# Fitting a nanobody to the mixed surface of a DUF1508 protein

The site on this DUF1508 domain-containing protein poses a problem of mixed chemistry. Its strands and loops place acidic, basic and hydrophobic side chains close together, so a binder must cover the nonpolar patches while compensating the polar groups it strips of water. The binder here is a nanobody (VHH), with three recognition loops, CDR1 to CDR3.

Target sequence: MSGCYEISKAKDDQFRFVLKAGNGEIILTSELYKAKASAQTGISSVQKNSLDDSKFDRLEAKNGKAYFNLKAANHQIIGTSQMYASVASRDNGIESVKKNGPTENIKDLTHVES

Starting nanobody: EVQLVESGGGLVQAGGSLRLSCAASGSISDFIEIGWYRQAPGKQRVVVASIFRGRPPDYSNSVKGRFTISRDNAKNTVYLQMNSLKPEDTAVYYCWLFLSGGREYWGQGTQVTVSS

Folding the sequences together gives this model.
Amino acid sequence: MSGCYEISKAKDDQFRFVLKAGNGEIILTSELYKAKASAQTGISSVQKNSLDDSKFDRLEAKNGKAYFNLKAANHQIIGTSQMYASVASRDNGIESVKKNGPTENIKDLTHVES
Amino acid sequence: EVQLVESGGGLVQAGGSLRLSCAASGSISDFIEIGWYRQAPGKQRVVVASIFRGRPPDYSNSVKGRFTISRDNAKNTVYLQMNSLKPEDTAVYYCWLFLSGGREYWGQGTQVTVSS
Repeated sequence: MSGCYEISKAKDDQFRFVLKAGNGEIILTSELYKAKASAQTGISSVQKNSLDDSKFDRLEAKNGKAYFNLKAANHQIIGTSQMYASVASRDNGIESVKKNGPTENIKDLTHVES
Repeated sequence: EVQLVESGGGLVQAGGSLRLSCAASGSISDFIEIGWYRQAPGKQRVVVASIFRGRPPDYSNSVKGRFTISRDNAKNTVYLQMNSLKPEDTAVYYCWLFLSGGREYWGQGTQVTVSS
């Protein structure tokens, strides 16, 4: 199975999306958007930027675990990874986003209470 | 900037219960991971319970079945219900949040002391 975006409604009538790998694991989580259209544009931005290695910021959290951000061309963060126990696992996560990011499979959950 | 305010710690007899709260000053609805950690005297800070978005809560073996992590999105608050407390649960308990954009916050900690 290929990856899938899920767009959903968050608290305060805001929107977010996640990118899931084929196994259903969330590999990228967006910021909150005030409008659904903005979240949809965010998905388009991940689809375009996920293939470009230079758009991935490789980071370490204060708890010592690794993570990454995916950036748009203007350097704004368009998605944040889960936490990984190692740099190797984090780098595998980046490859997963590169593989799954181009998917056009989008599931709209905005009519389901979260 | 999110600030975390912890409460609910204190002195309790073995077998008792406490409920810890961690109130966030801003929205936590974009959380990636929420957790409670503890640090016993002379020990490293270790995870007690966590919630990763899209998965059921996870617990360390030492607290499984006795502790329950939960959250109230309307109040931007994370809870740790601690039942059947034992003296070995004595520690400083810390709330930890990881939000989208790489935003990470720790609480100041709240002391839990379980007497025999």

Every structure and outcome below is computed, not measured. Numbering is sequential along each chain and follows no antibody scheme.

## Round 1

With F52->Y + E104->L, the modelled interface deteriorates sharply. Originally, F52 in CDR2 lies against target Q82, while E104 in CDR3 hydrogen-bonds to the backbone of target K62 and N63. The variant cannot be placed reliably. Leucine's side chain cannot make those bonds, a plausible cause, although the tyrosine may contribute.

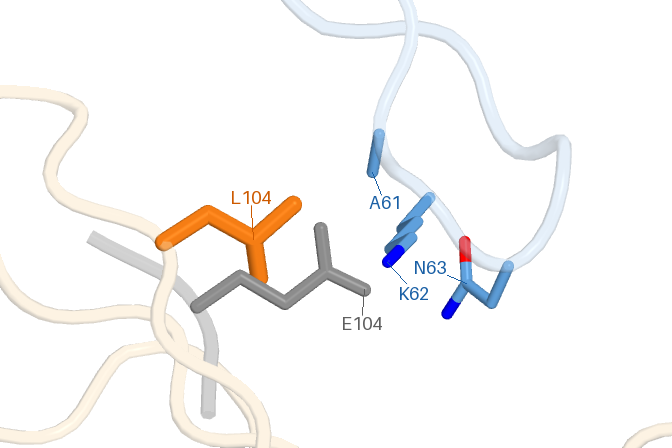
E104->L beside target A61, K62 and N63, with the old side chain gray, the new one orange and target residues blue. Only one of the repeated predictions is pictured each time, with dashes for its possible hydrogen bonds; a bond that most other predictions lack is treated as absent in the text.

## Round 2

Predicted affinity is much higher after D30->N + R53->I, and both mutations are carried forward. In CDR1, position 30 sheds its charge and still touches target L32. In CDR2, isoleucine rests on target I26, replacing an arginine that lay near the likewise positive target R16. Either change could account for the gain.

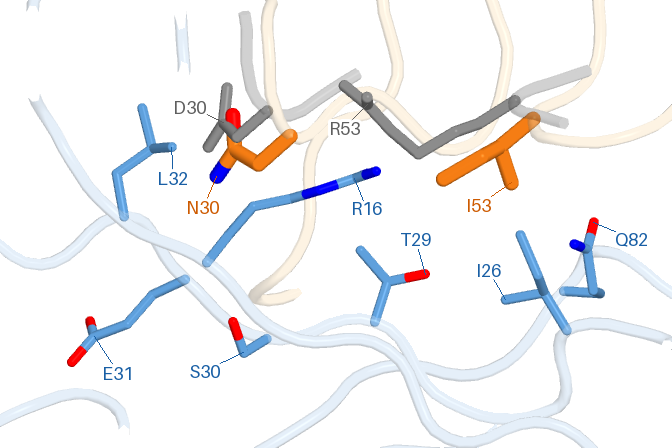
D30->N + R53->I near target R16, I26 and L32.

## Round 3

S27->D + I32->V underperforms the best design so far in silico. Binder S27 hydrogen-bonds to target D12; aspartate bonds to target Q14 instead, but brings a like charge near D12. Valine keeps only Q82 of the target patch that isoleucine covers: T29, T80, Q82 and M83. Both repulsion and reduced packing may matter.

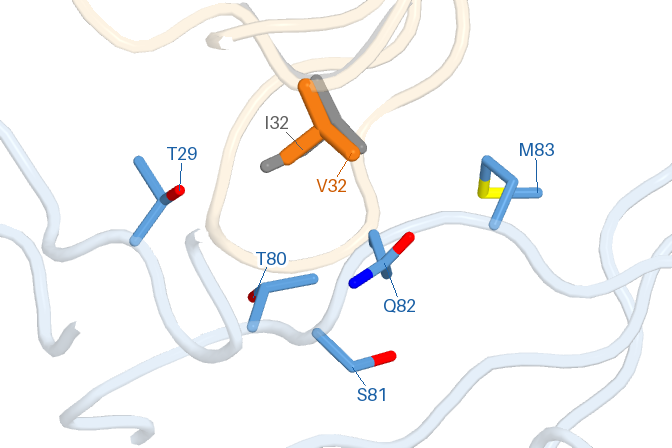
I32->V beside target T29, T80, Q82 and M83.

## Round 4

The predicted effect of F98->G + G101->P is strongly negative, and no dependable binding geometry emerges. Glycine removes a CDR3 ring that lies against target A61, Y67 and M83. Proline, rigid and lacking an amide hydrogen, may disrupt the backbone hydrogen bond from binder G101 to target T80.

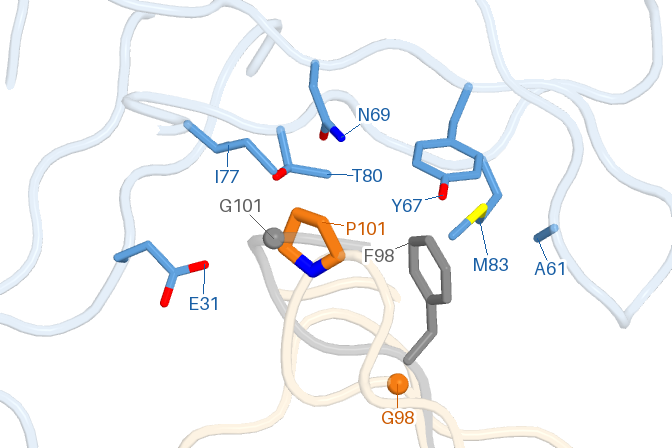
F98->G + G101->P near target A61, Y67, T80 and M83.

## Round 5

F52->R increases predicted affinity and is retained. The phenylalanine only grazes target K65, and the arginine only grazes target Q82 and M83, so direct contacts explain little. The benefit may be indirect, since binder E33 and W96 now settle against target M83.

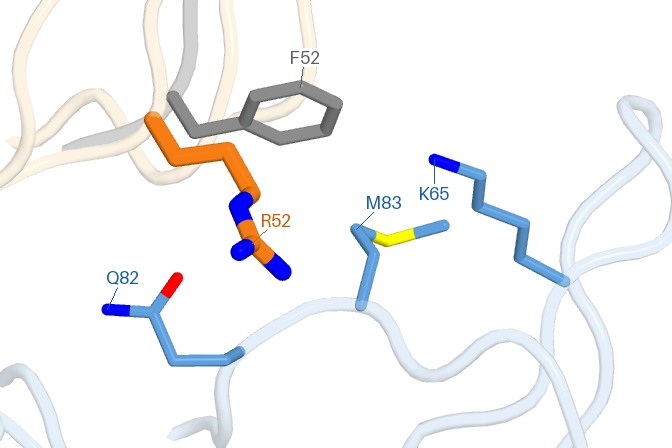
F52->R beside target K65, Q82 and M83.

## Round 6

With I53->R + S100->T, the modelled interface improves, making this the best design so far. Threonine in CDR3 keeps serine's packing against target T29 and trades its hydrogen bonds for one to target E31. Binder S29 and N30 gain bonds to target R16. The restored R53 touches target R16 and I26, so the like-charge approach appears tolerable.

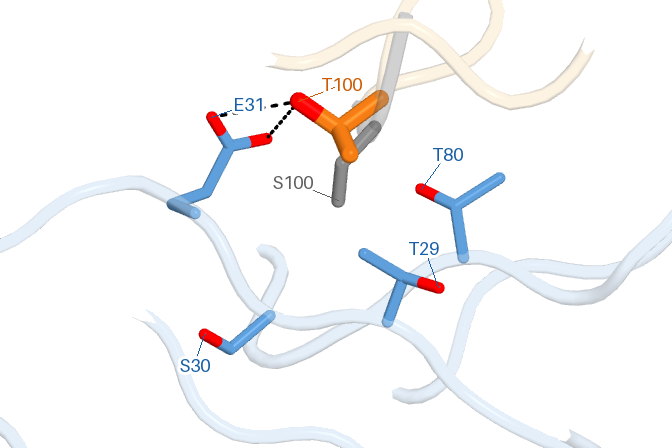
S100->T among target T29, S30, E31 and T80.

## Round 7

Predicted affinity decreases with T100->H. Histidine reaches target S30, E31, I77 and G79, but leaves T29 and bonds to the backbone of E31. Elsewhere, binder E33 loses its salt bridge to target K65. The bulkier ring may shift the nanobody enough to offset its added contacts.

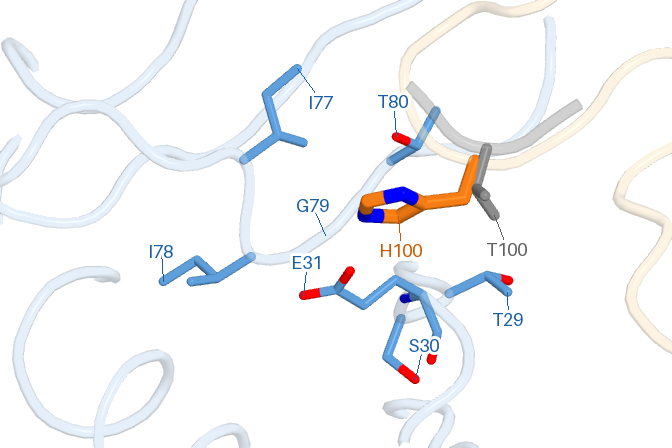
T100->H near target T29, E31, I77 and G79.

## Round 8

N30->F + R52->G underperforms by a wide margin in silico. Phenylalanine still touches target L32, but cannot reproduce asparagine's hydrogen bonds to target R16 and the target S30 backbone. Glycine gives up the bond that binder R52 now makes to target Q82. These polar losses probably outweigh the packing gained elsewhere.

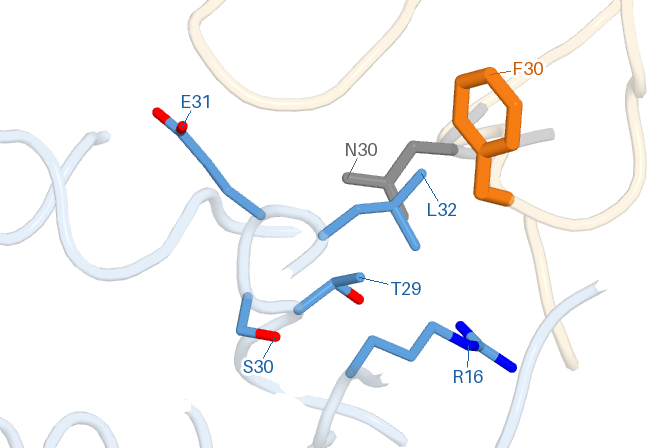
N30->F beside target R16, S30 and L32.

## Round 9

E33->G leaves predicted affinity essentially unchanged and is not kept. This CDR1 position loses both its salt bridge to target K65 and its contact with target M83. The ion pair may barely repay its cost in desolvation, or a new backbone bond from binder R53 to target Q82 may compensate.

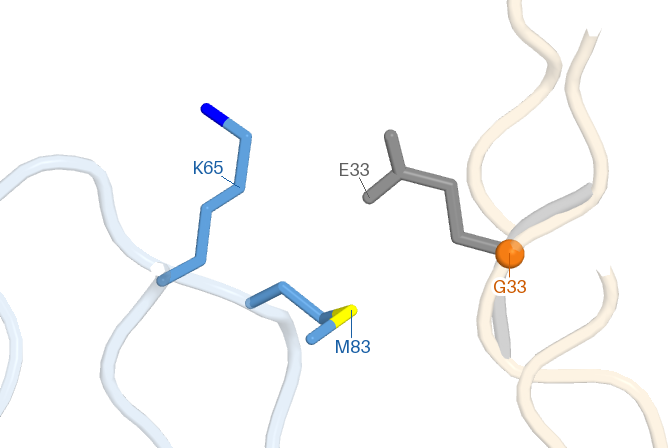
E33->G beside target K65 and M83.

## Round 10

After R52->S + G102->V, predicted affinity is much lower. Serine loses the bond to target Q82, though binder R55 takes one up. Valine adds CDR3 packing against target Y67, while binder E104 loses its bond to the target N63 backbone. A branched residue may distort the loop, but the mutations' effects cannot be separated.

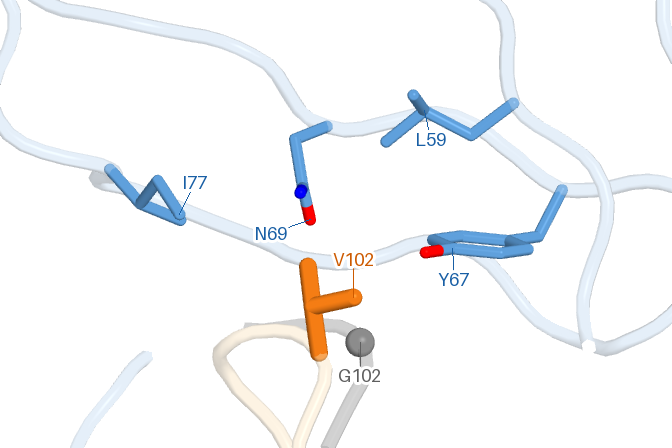
G102->V near target L59, Y67, N69 and I77.

## Round 11

S29->Q + T100->A has a negative predicted effect. Glutamine adds a hydrogen bond to the target K11 backbone, but binder N30 loses its bond to target R16. Alanine lacks the hydroxyl and branch with which threonine engages target E31 and T29, and the new bond apparently cannot cover these losses.

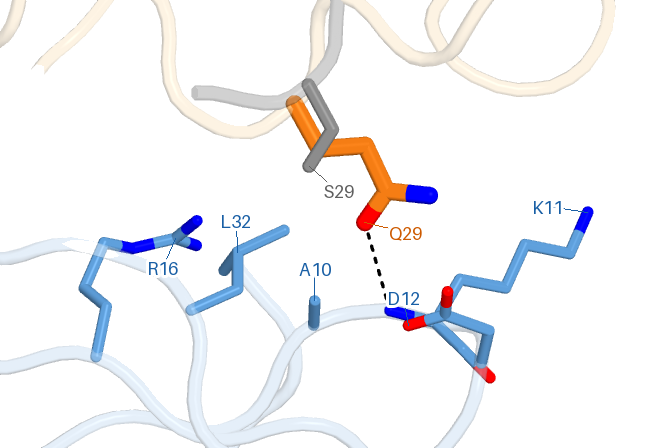
S29->Q near target K11, R16 and L32.

## Round 12

Under G101->P + E104->T, the modelled interface deteriorates severely, leaving no trustworthy pose. Proline again alters the backbone that bonds to target T80, and threonine is probably too short to reach target K62 and N63 as glutamate does.

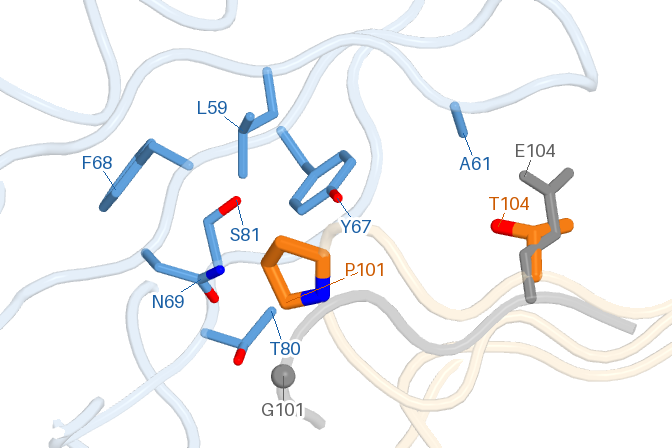
G101->P + E104->T laid onto the earlier design's pose, near target A61, Y67 and T80.

## Round 13

S29->G + G54->R lowers predicted affinity. Position 29 keeps its backbone bond to target R16. In CDR2, the new arginine forms a salt bridge with target E6 but also approaches the positive target K20. That repulsion, or changed flexibility in either loop, may outweigh the ion pair.

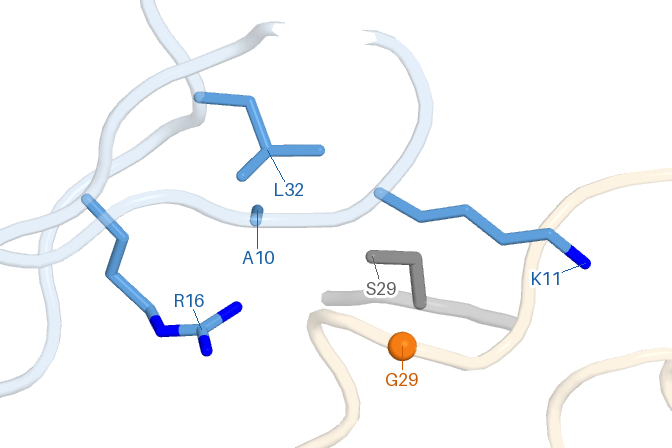
S29->G near target A10, K11, R16 and L32.

## Round 14

Predicted affinity decreases steeply with S29->T + R52->Y. Threonine preserves the backbone bond to target R16. Tyrosine exchanges target Q82 for K65 and M83, while binder W96 leaves target M83 and binder E104 loses its bond to target N63. The ring may be displacing CDR3 contacts, although it is not tested alone.

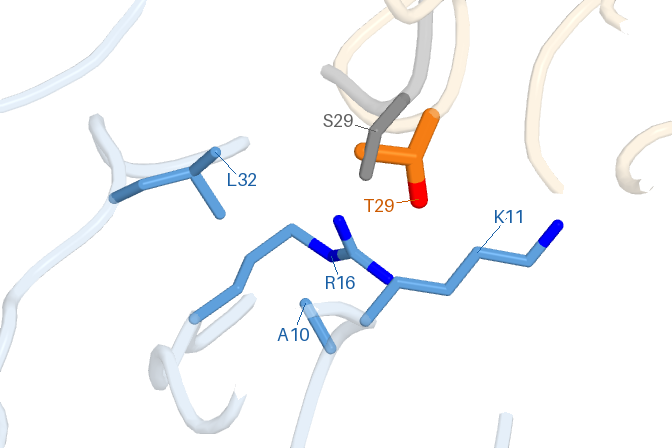
S29->T near target A10, K11, R16 and L32.

## Round 15

R55->S + E104->S greatly underperforms in silico, and the nanobody's placement becomes uncertain. Short, neutral serines replace both the CDR2 arginine that pairs with target E25 and the glutamate that holds the target K62 and N63 backbone. Either loss could be responsible.

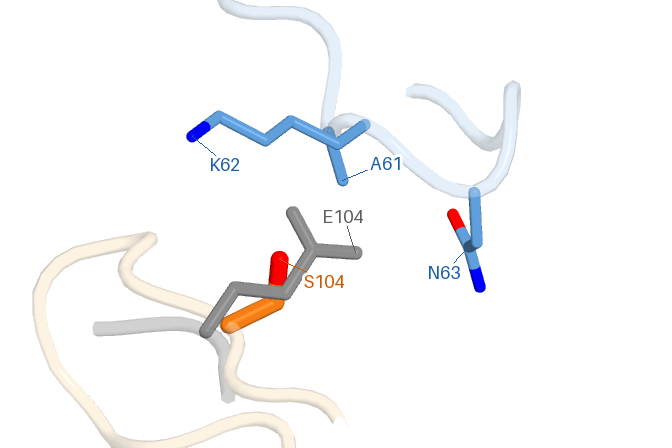
E104->S laid onto the earlier design's pose, beside target A61, K62 and N63.

## Round 16

For N30->H + G54->N, the predicted effect is strongly negative. Histidine, like phenylalanine earlier, retains target L32 but forfeits the bonds to target R16 and S30, suggesting that the amide's geometry matters beyond mere polarity. Binder N54 gains packing against target I26, though replacing glycine may strain CDR2.

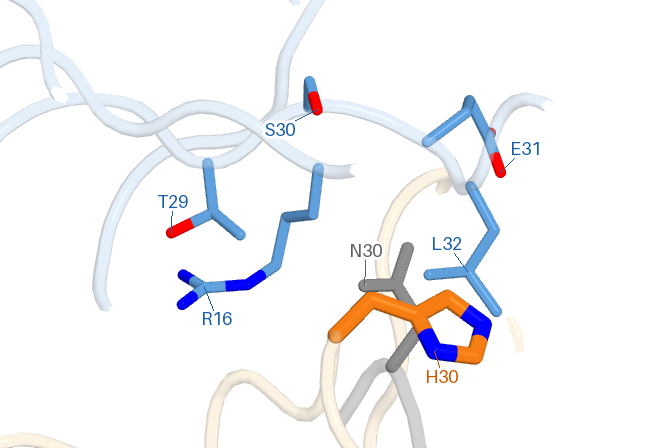
N30->H beside target R16, S30 and L32.

## Round 17

With F98->Y + E104->S, predicted affinity is far lower and no reliable complex is obtained. Tyrosine adds a hydroxyl to the ring that meets target A61, Y67 and M83. Because serine again removes the carboxylate that grips the target backbone, the result says little about tyrosine itself.

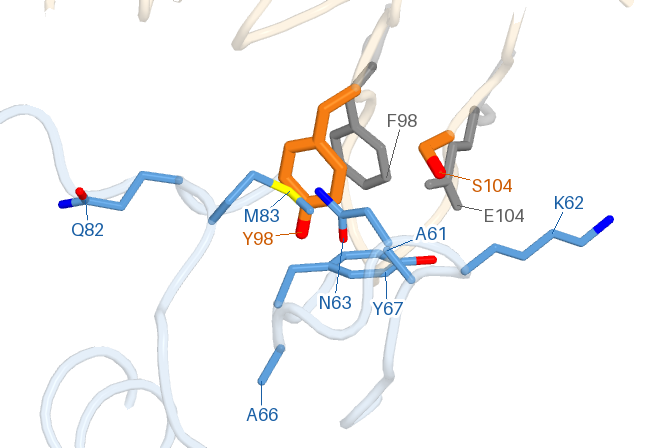
F98->Y + E104->S laid onto the earlier design's pose, near target A61, K62, N63, Y67 and M83.

## Round 18

F98->G + G101->L makes the modelled interface deteriorate markedly. Position 98 loses all steady contact, and leucine merely brushes target T80, without glycine's backbone bond. Binder E104 also loses its bond to target N63, suggesting that the disturbance spreads along CDR3.

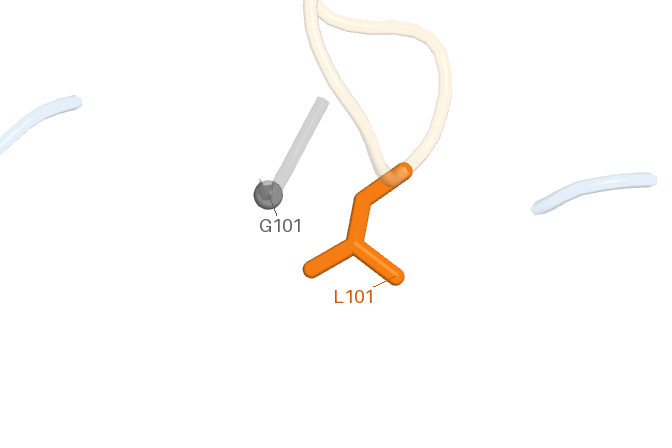
G101->L, with the old binder laid onto the new pose and no target residue close enough to draw.

## What the target asks of a binder

The best design overall comes from round 6. It differs from the start by D30->N + F52->R + S100->T, with much higher predicted affinity and a confidently modelled interface.

Final nanobody: EVQLVESGGGLVQAGGSLRLSCAASGSISNFIEIGWYRQAPGKQRVVVASIRRGRPPDYSNSVKGRFTISRDNAKNTVYLQMNSLKPEDTAVYYCWLFLTGGREYWGQGTQVTVSS

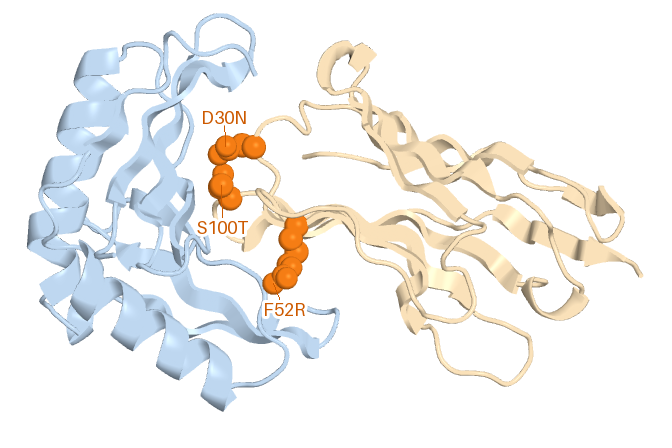
The final complex, with the target pale blue, the binder pale orange and side chains that differ from the start as orange spheres.

In CDR3, the predictions favor an aromatic F98 against target A61, Y67 and M83, a compact, hydroxyl-bearing T100 beside target T29 and E31, and a G101 whose backbone meets target T80. They also favor the long carboxylate of E104 at the backbone of target K62 and N63. Every variant lacking it loses a reliable pose, although each carries a second mutation.

In the other loops, the favored pattern is an amide at binder position 30 for target R16 and S30, an isoleucine at 32 spanning target T29, T80 and Q82, and arginines at 52 and 55 for target Q82 and E25. Among these, only R52 is supported by a single mutation.

The predictions disfavor rings at binder positions 30 and 100 and, on evidence from paired mutations, an acid beside target D12 or replacement of binder glycines 54, 101 and 102. Extra contacts alone are a poor guide: the favored designs preserve the hydrogen bonds and close packing across all three loops.